A nanobody against an LpdD-like chaperone-like protein

A surface that mixes hydrocarbon, exposed backbone and charged side chains poses a difficult problem of recognition: a binder must cover the nonpolar parts while compensating the polar groups it removes from water. Such a site, on the LpdD-like chaperone-like domain-containing protein of a Clostridiales bacterium, was the target of a nanobody. All structures and outcomes described here are predictions from a structural model, plausible but not verified by measurement.

Target sequence: MSYINCFELTAGKPPYKLFASVSGTFQGINIYVGGGTDPHIGSVAISIPRASLEDPNKRSCTTSVFNCIGHKDDIVAKIFSEAVCIKYDCVVTVSAGIHIDNASSDQIDEIKKISKDLLNSLLIELEKHARKGEQK

Starting nanobody: EVQLVESGGGLVQPGGSLRLSCAASGFPFSQAYMSWVRQAPGKGLEWVSYIGRTLTLINYADSVKGRFTISRDNSKNTLYLQMNSLRAEDTASYYCARLMVMTREPDVWGQGTLVTVSS

Here is the predicted structure of the unmutated complex.
């Protein structure tokens, strides 16, 4: 009786170590992306799948983003939420909070790079969990 | 209470057609991945098809591609399986199932409807 599937992944090294915690239901996938020196919650995104307005044979999504006061993790929350929603055709929520004290623009760019690596790893791991009917 | 109730099974000759229905209740049907799974007499379960919440995500087992069509009507909370060009090896109990989105594993099952393809 497990109604929630869960796994975790990491990418990068301190102080740029990021992690994703992923859980799923029949309706959707919920993700937390945290990291740096003081992980927190700075942004939440929700994506709802739809057909693309430009090409009805392609998947798209509609995303709403909420930023906590003083936080700008919305780019990470949105990128993860939209990518997973489009690929898995389900509701996706992502909360994100990555903190590095006094981050330079170079450090911010490194975090963005590691975030992409984490997202790619997450999509690979989700594909391992997904079955096209070869399992019961 | 979450329920899935299949109907439309019966006896049909090879080359014939049947349409199965699955009435869903007790959950937001339009938000769920749904599937058909079958079990031939004395055999294990065999996945047949699934459909996501948008119609851009539909897949079939190789054994039924081109012959079976899965569809859904969210206004009626109903899943369908149109089975054409039926063969003796399609004889099975056919089950409607709701899937976990991440694993595509069934978490709710119907009771099944029997399809017999025989002369």

Numbering runs sequentially along each chain, without an antibody scheme. Initially, the nanobody's CDR1 loop lay against target Phe26 and Gln27, CDR2 met target Arg59 and Asp89, and CDR3 reached between the target's strands and the helix bearing Leu126 and Ala130. Every replacement was made in the nanobody, and each design was compared with the best so far, called the reference.

The first design combined Phe27 to Leu in CDR1 with Met102 to Ile in CDR3, and was seemingly a stronger binder when modelled. Phe27 had only grazed target Phe26, and leucine made no lasting contact. Ile102 kept methionine's backbone hydrogen bond to target Ala130 and its packing against Asn5, Ile29 and Leu126, while exchanging Phe7 for Gly24 and His129. The branched side chain may have suited this recess, although neither replacement was tested alone. Both entered the reference.

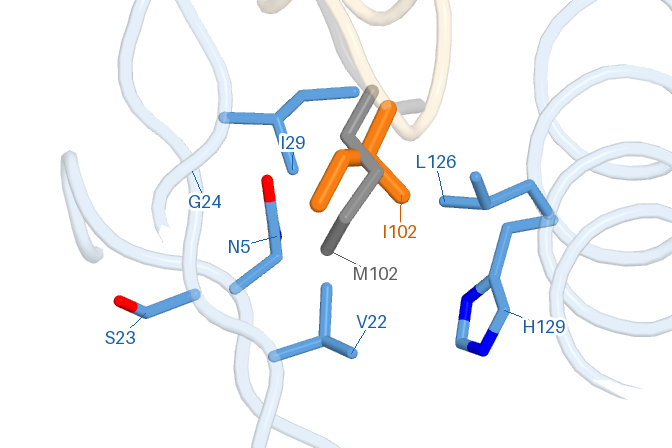
Met102 to Ile near target Ile29, Leu126 and His129, with the old side chain gray, the new one orange and target residues blue. The close-ups each come from a single predicted structure, whose polar contacts are dashed; the text follows the consensus of the predictions, so the two can differ.

The binder with Arg98 to Trp, in CDR3, was predicted to underperform the reference by a wide margin. Arginine had rested against target Phe26, an arrangement in which a cation can favor an aromatic face. The rigid indole may not have fitted there, but no reliable pose emerged to show this.

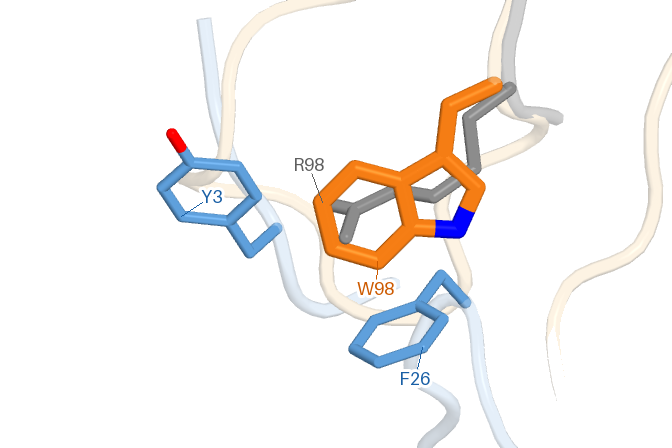
Arg98 to Trp, laid onto the earlier pose, beside target Tyr3 and Phe26.

The computed affinity conferred by Asp107 to Tyr, also in CDR3, trailed that of the reference. Tyrosine packed against target Met1 and Phe26, which aspartate had only brushed. However, nanobody Pro28 and Ala32 lost their packing on Phe26, and Gln31 its packing on target Gln27, suggesting that the new ring gained contact at the expense of CDR1.

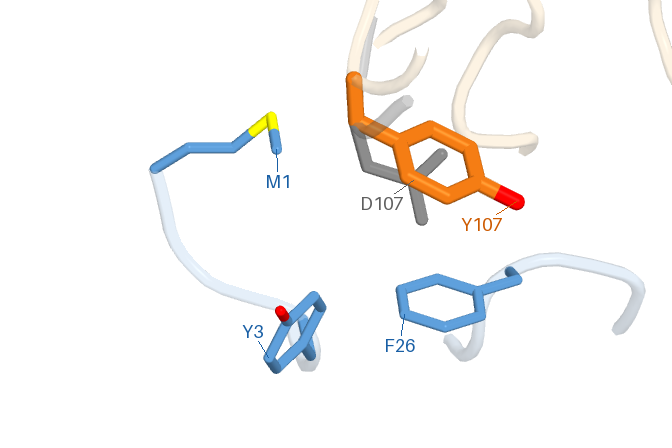
Asp107 to Tyr with target Met1, Tyr3 and Phe26.

The model suggested that Tyr33 to Leu, in CDR1, enhanced recognition of the target. Tyrosine's hydrogen bond to the backbone of target Tyr88 disappeared, and leucine found no steady partner. Nanobody Arg53, however, gained packing against target Pro49 and Asp89, so removing the ring may have let CDR2 settle more closely. Leu33 was carried forward.

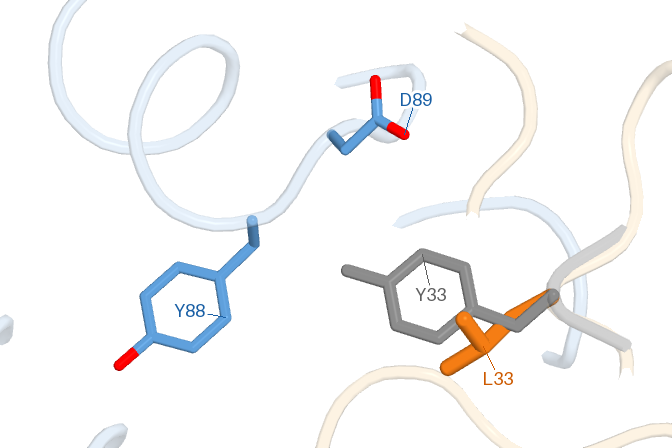
Tyr33 to Leu near target Tyr88 and Asp89.

With Gly52 to Lys introduced in CDR2, predicted affinity fell sharply. Lysine packed against target Asp89, which glycine had scarcely reached, but brought a positive charge close to target Arg59. Nanobody Thr54 and Thr56 lost their backbone hydrogen bonds to Asp89 and Arg59, respectively. Crowding and repulsion probably outweighed a new salt bridge between nanobody Glu105 and target Lys136.

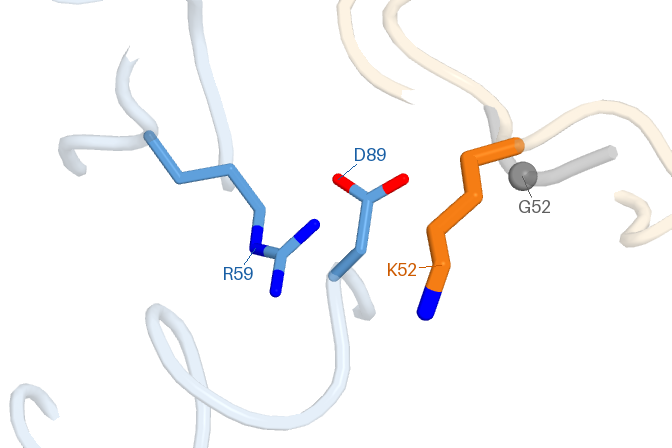
Gly52 to Lys with target Arg59 and Asp89.

For Gln31 to Asn in CDR1 together with Arg53 to Asn in CDR2, the computed verdict was a severely impaired binder. Gln31 had hydrogen-bonded to target Gln27, and Arg53 had lain against target Pro49 and Asp89. The shorter side chains may have fallen short of these partners, but the complex could not be modelled with confidence, and their effects could not be separated.

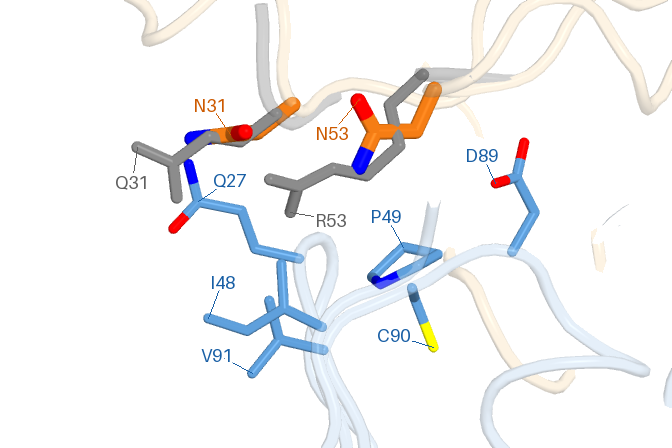
Gln31 to Asn and Arg53 to Asn with target Gln27, Pro49 and Asp89.

The design carrying Leu33 to Ala and, in CDR3, Thr103 to Ser appeared in the model to be a weaker binder. Neither residue at position 33 held the target steadily, while Ser103 gained a hydrogen bond to target Asn5 that threonine had lacked. The contacts did not explain the decline.

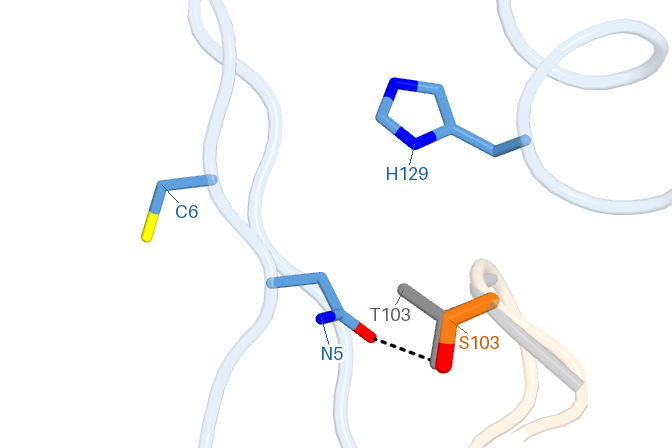
Thr103 to Ser near target Asn5, Cys6 and His129.

The binder with Arg98 to Gly and Leu99 to His was expected to fall far short of the reference. Both original CDR3 residues had bordered target Phe26, Leu99 only lightly, and the variant yielded no dependable pose. Glycine removed the side chain that had covered the ring and may have loosened the loop, although histidine could also have contributed.

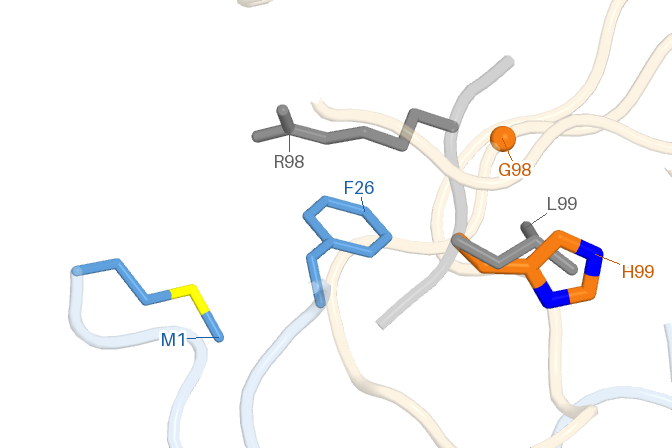
Arg98 to Gly and Leu99 to His with target Met1 and Phe26.

The predicted affinity conferred by Arg104 to Leu, in CDR3, lay far below that of the reference. Arginine had packed along the target helix at Ala130 and Gly133 and formed a salt bridge with Glu134; leucine kept only the Ala130 contact. The backbone hydrogen bonding of nanobody Ile102 to Ala130 was also lost, as was that of Gln31's side chain to target Gln27. The long, charged residue seemed to help position the whole binder.

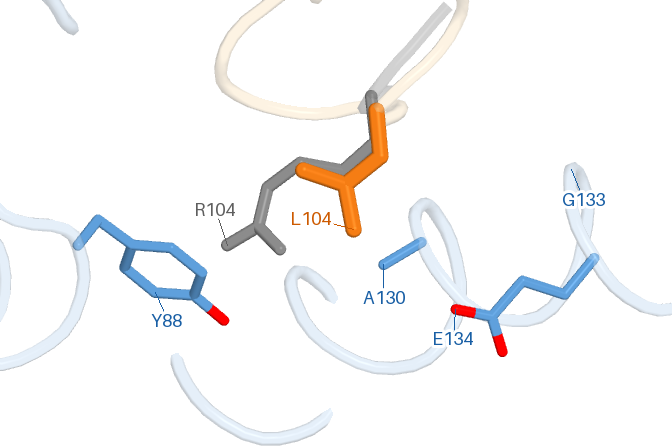
Arg104 to Leu beside target Ala130, Gly133 and Glu134.

According to the model, Leu33 to Ile combined with Arg98 to Thr greatly hindered recognition. Isoleucine just reached target Tyr88, while threonine lost arginine's contact with target Phe26. Given the earlier results at position 98, the missing arginine was the likelier cause, though it was not isolated here.

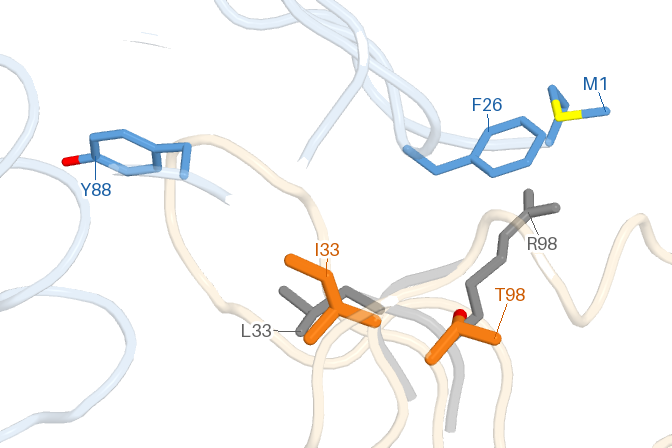
Leu33 to Ile and Arg98 to Thr with target Met1, Phe26 and Tyr88.

With Pro28 to Arg in CDR1 and Tyr50 to Phe in CDR2, computed affinity fell. Proline's packing against target Phe26 gave way to a glancing contact with Gln27, and phenylalanine, lacking a hydroxyl, could not keep tyrosine's hydrogen bond to target Glu134. Either loss might have mattered.

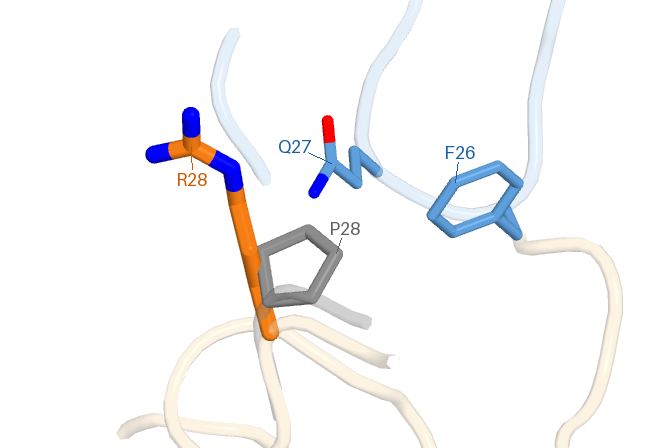
Pro28 to Arg near target Phe26 and Gln27.

For Tyr50 to Asn alone, the predicted verdict was a roughly equivalent binder, and the reference was kept. Asparagine likewise lost the hydrogen bond and packing with target Glu134. That interaction therefore seemed dispensable, which pointed indirectly to the loss of Pro28 in the preceding design.

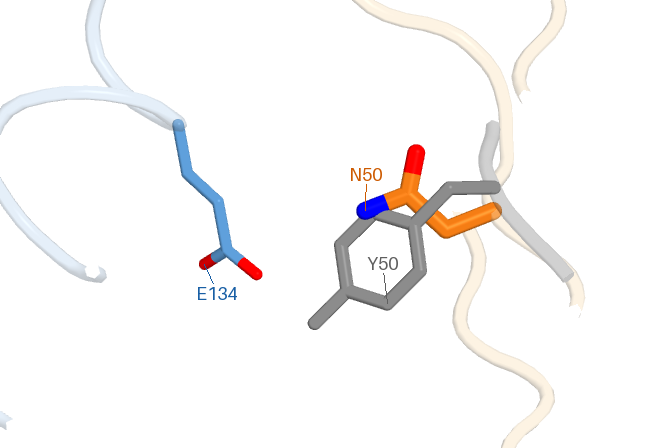
Tyr50 to Asn beside target Glu134.

The Ile102 to Tyr variant was seemingly a weaker binder in the modelled complex. Tyrosine kept the backbone bond to target Ala130, added a hydrogen bond to the backbone of Asn5, and extended its packing to Phe7 and Tyr88. The richer contacts did not account for the result; a large ring with a polar tip may have been costly to bury.

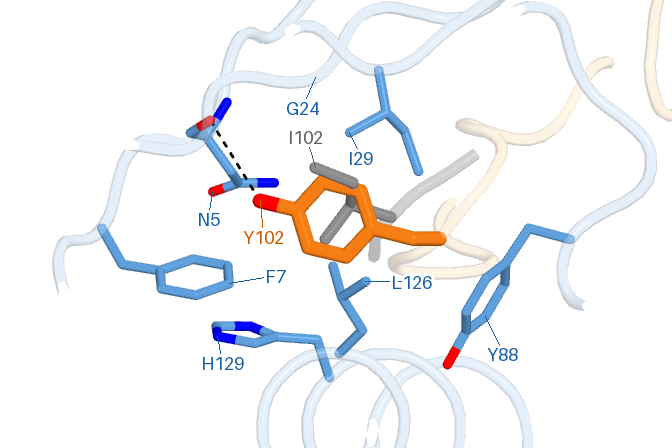
Ile102 to Tyr among target Asn5, Phe7, Ile29, Tyr88 and Leu126.

The binder with Leu55 to Ser, in CDR2, was predicted to outbind the reference. Both residues lay only at the fringe of target Asp89, so contacts offered no explanation. A small polar residue may simply have suited the loop better than a little-used hydrophobic one. Ser55 joined the reference.

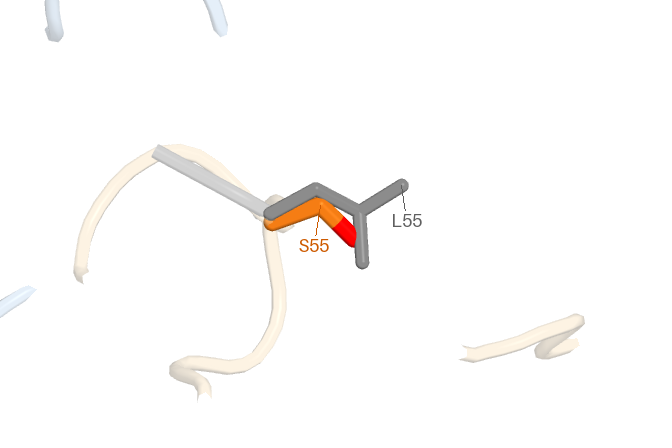
Leu55 to Ser, with no target residue close enough to be drawn.

The expected affinity conferred by Thr56 to Asp and Leu57 to His, both in CDR2, trailed the reference's by far. Aspartate formed a salt bridge with target Arg59 but approached the like charge of target Asp89, and gave up threonine's hydrogen bonds to Arg59 and packing on Ala51, Asn57 and Lys58. Histidine bonded to Arg59 but lost leucine's packing on target Tyr88 and Asp89. The new polar pairings apparently could not repay the lost fit.

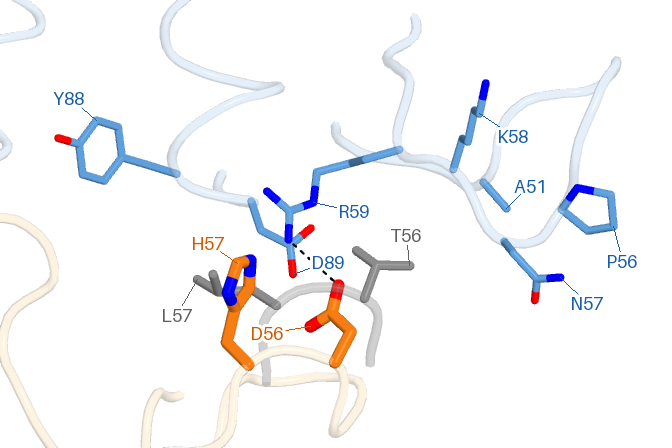
Thr56 to Asp and Leu57 to His with target Arg59, Tyr88 and Asp89.

The model suggested that Ile102 to Ser left recognition essentially unaffected, and isoleucine was retained. Serine gave up the packing on target Gly24, Ile29, Leu126 and His129 but preserved the backbone bond to Ala130. Nanobody Val101 gained contact with target Gln27 and Gly28, and Arg104 a salt bridge with target Glu127, perhaps in compensation. Filling the recess thus seemed optional.

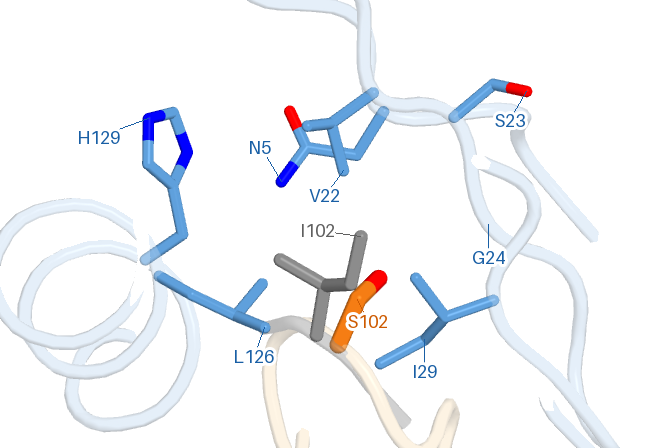
Ile102 to Ser near target Gly24, Ile29, Leu126 and His129.

With Gln31 to Arg and Leu57 to Arg introduced, modelled affinity dropped steeply. Arg31 still touched target Gln27 but lost the hydrogen bond. Arg57 bonded to the backbone of target Tyr88 but no longer packed against Arg59, whose positive charge it shared. Nanobody Ile102 also lost part of its packing, and no single cause could be assigned.

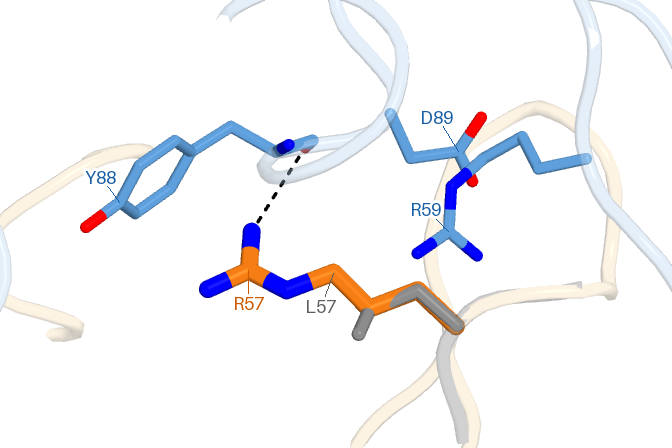
Leu57 to Arg with target Arg59, Tyr88 and Asp89.

For Arg53 to Val, the computed verdict was an impaired binder. Valine preserved the backbone hydrogen bond and packing with target Asp89 but no longer reached Pro49. Arginine's length, and possibly its charge near the aspartate, appeared useful.

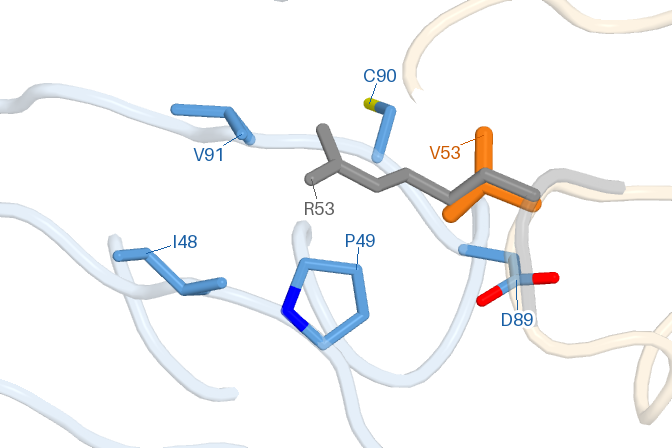
Arg53 to Val near target Pro49 and Asp89.

The best design overall carried Phe27 to Leu, Tyr33 to Leu, Leu55 to Ser and Met102 to Ile. It was predicted to bind far better than the starting nanobody, with a confidently modelled interface.

Final nanobody: EVQLVESGGGLVQPGGSLRLSCAASGLPFSQALMSWVRQAPGKGLEWVSYIGRTSTLINYADSVKGRFTISRDNSKNTLYLQMNSLRAEDTASYYCARLMVITREPDVWGQGTLVTVSS

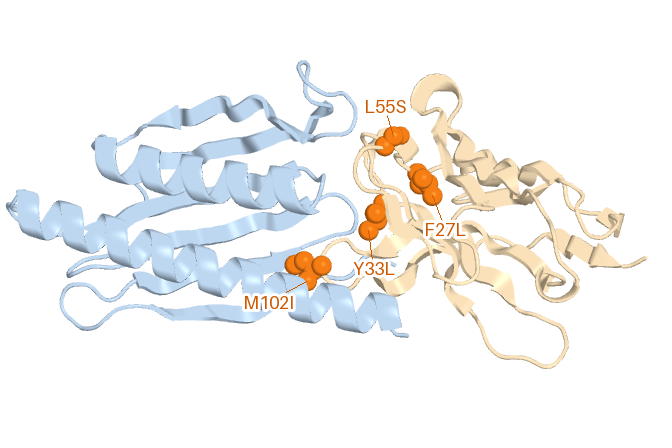
The final complex, with the target pale blue, the nanobody pale orange and the side chains that differ from the start as orange spheres.

The predictions favored a binder that surrounded target Phe26 with Pro28, Arg98, Met100 and Val101, and offered target Gln27 a hydrogen-bonding partner in Gln31. Every design lacking Arg98 fared far worse. Along the target helix, they favored a long, positive side chain at nanobody position 104 and a backbone bond from position 102 to Ala130, with isoleucine or serine preferred there to tyrosine. Around target Arg59 and Asp89, they favored a CDR2 with tiny Gly52, long Arg53, neutral hydrogen-bonding Thr54 and Thr56, polar Ser55 and nonpolar Leu57. Leucine was preferred to tyrosine at nanobody position 33, while position 50 tolerated change. The features to avoid were new charges beside the target's Arg59 and Asp89, and aromatic bulk at nanobody positions 98, 102 and 107, even where it added contact.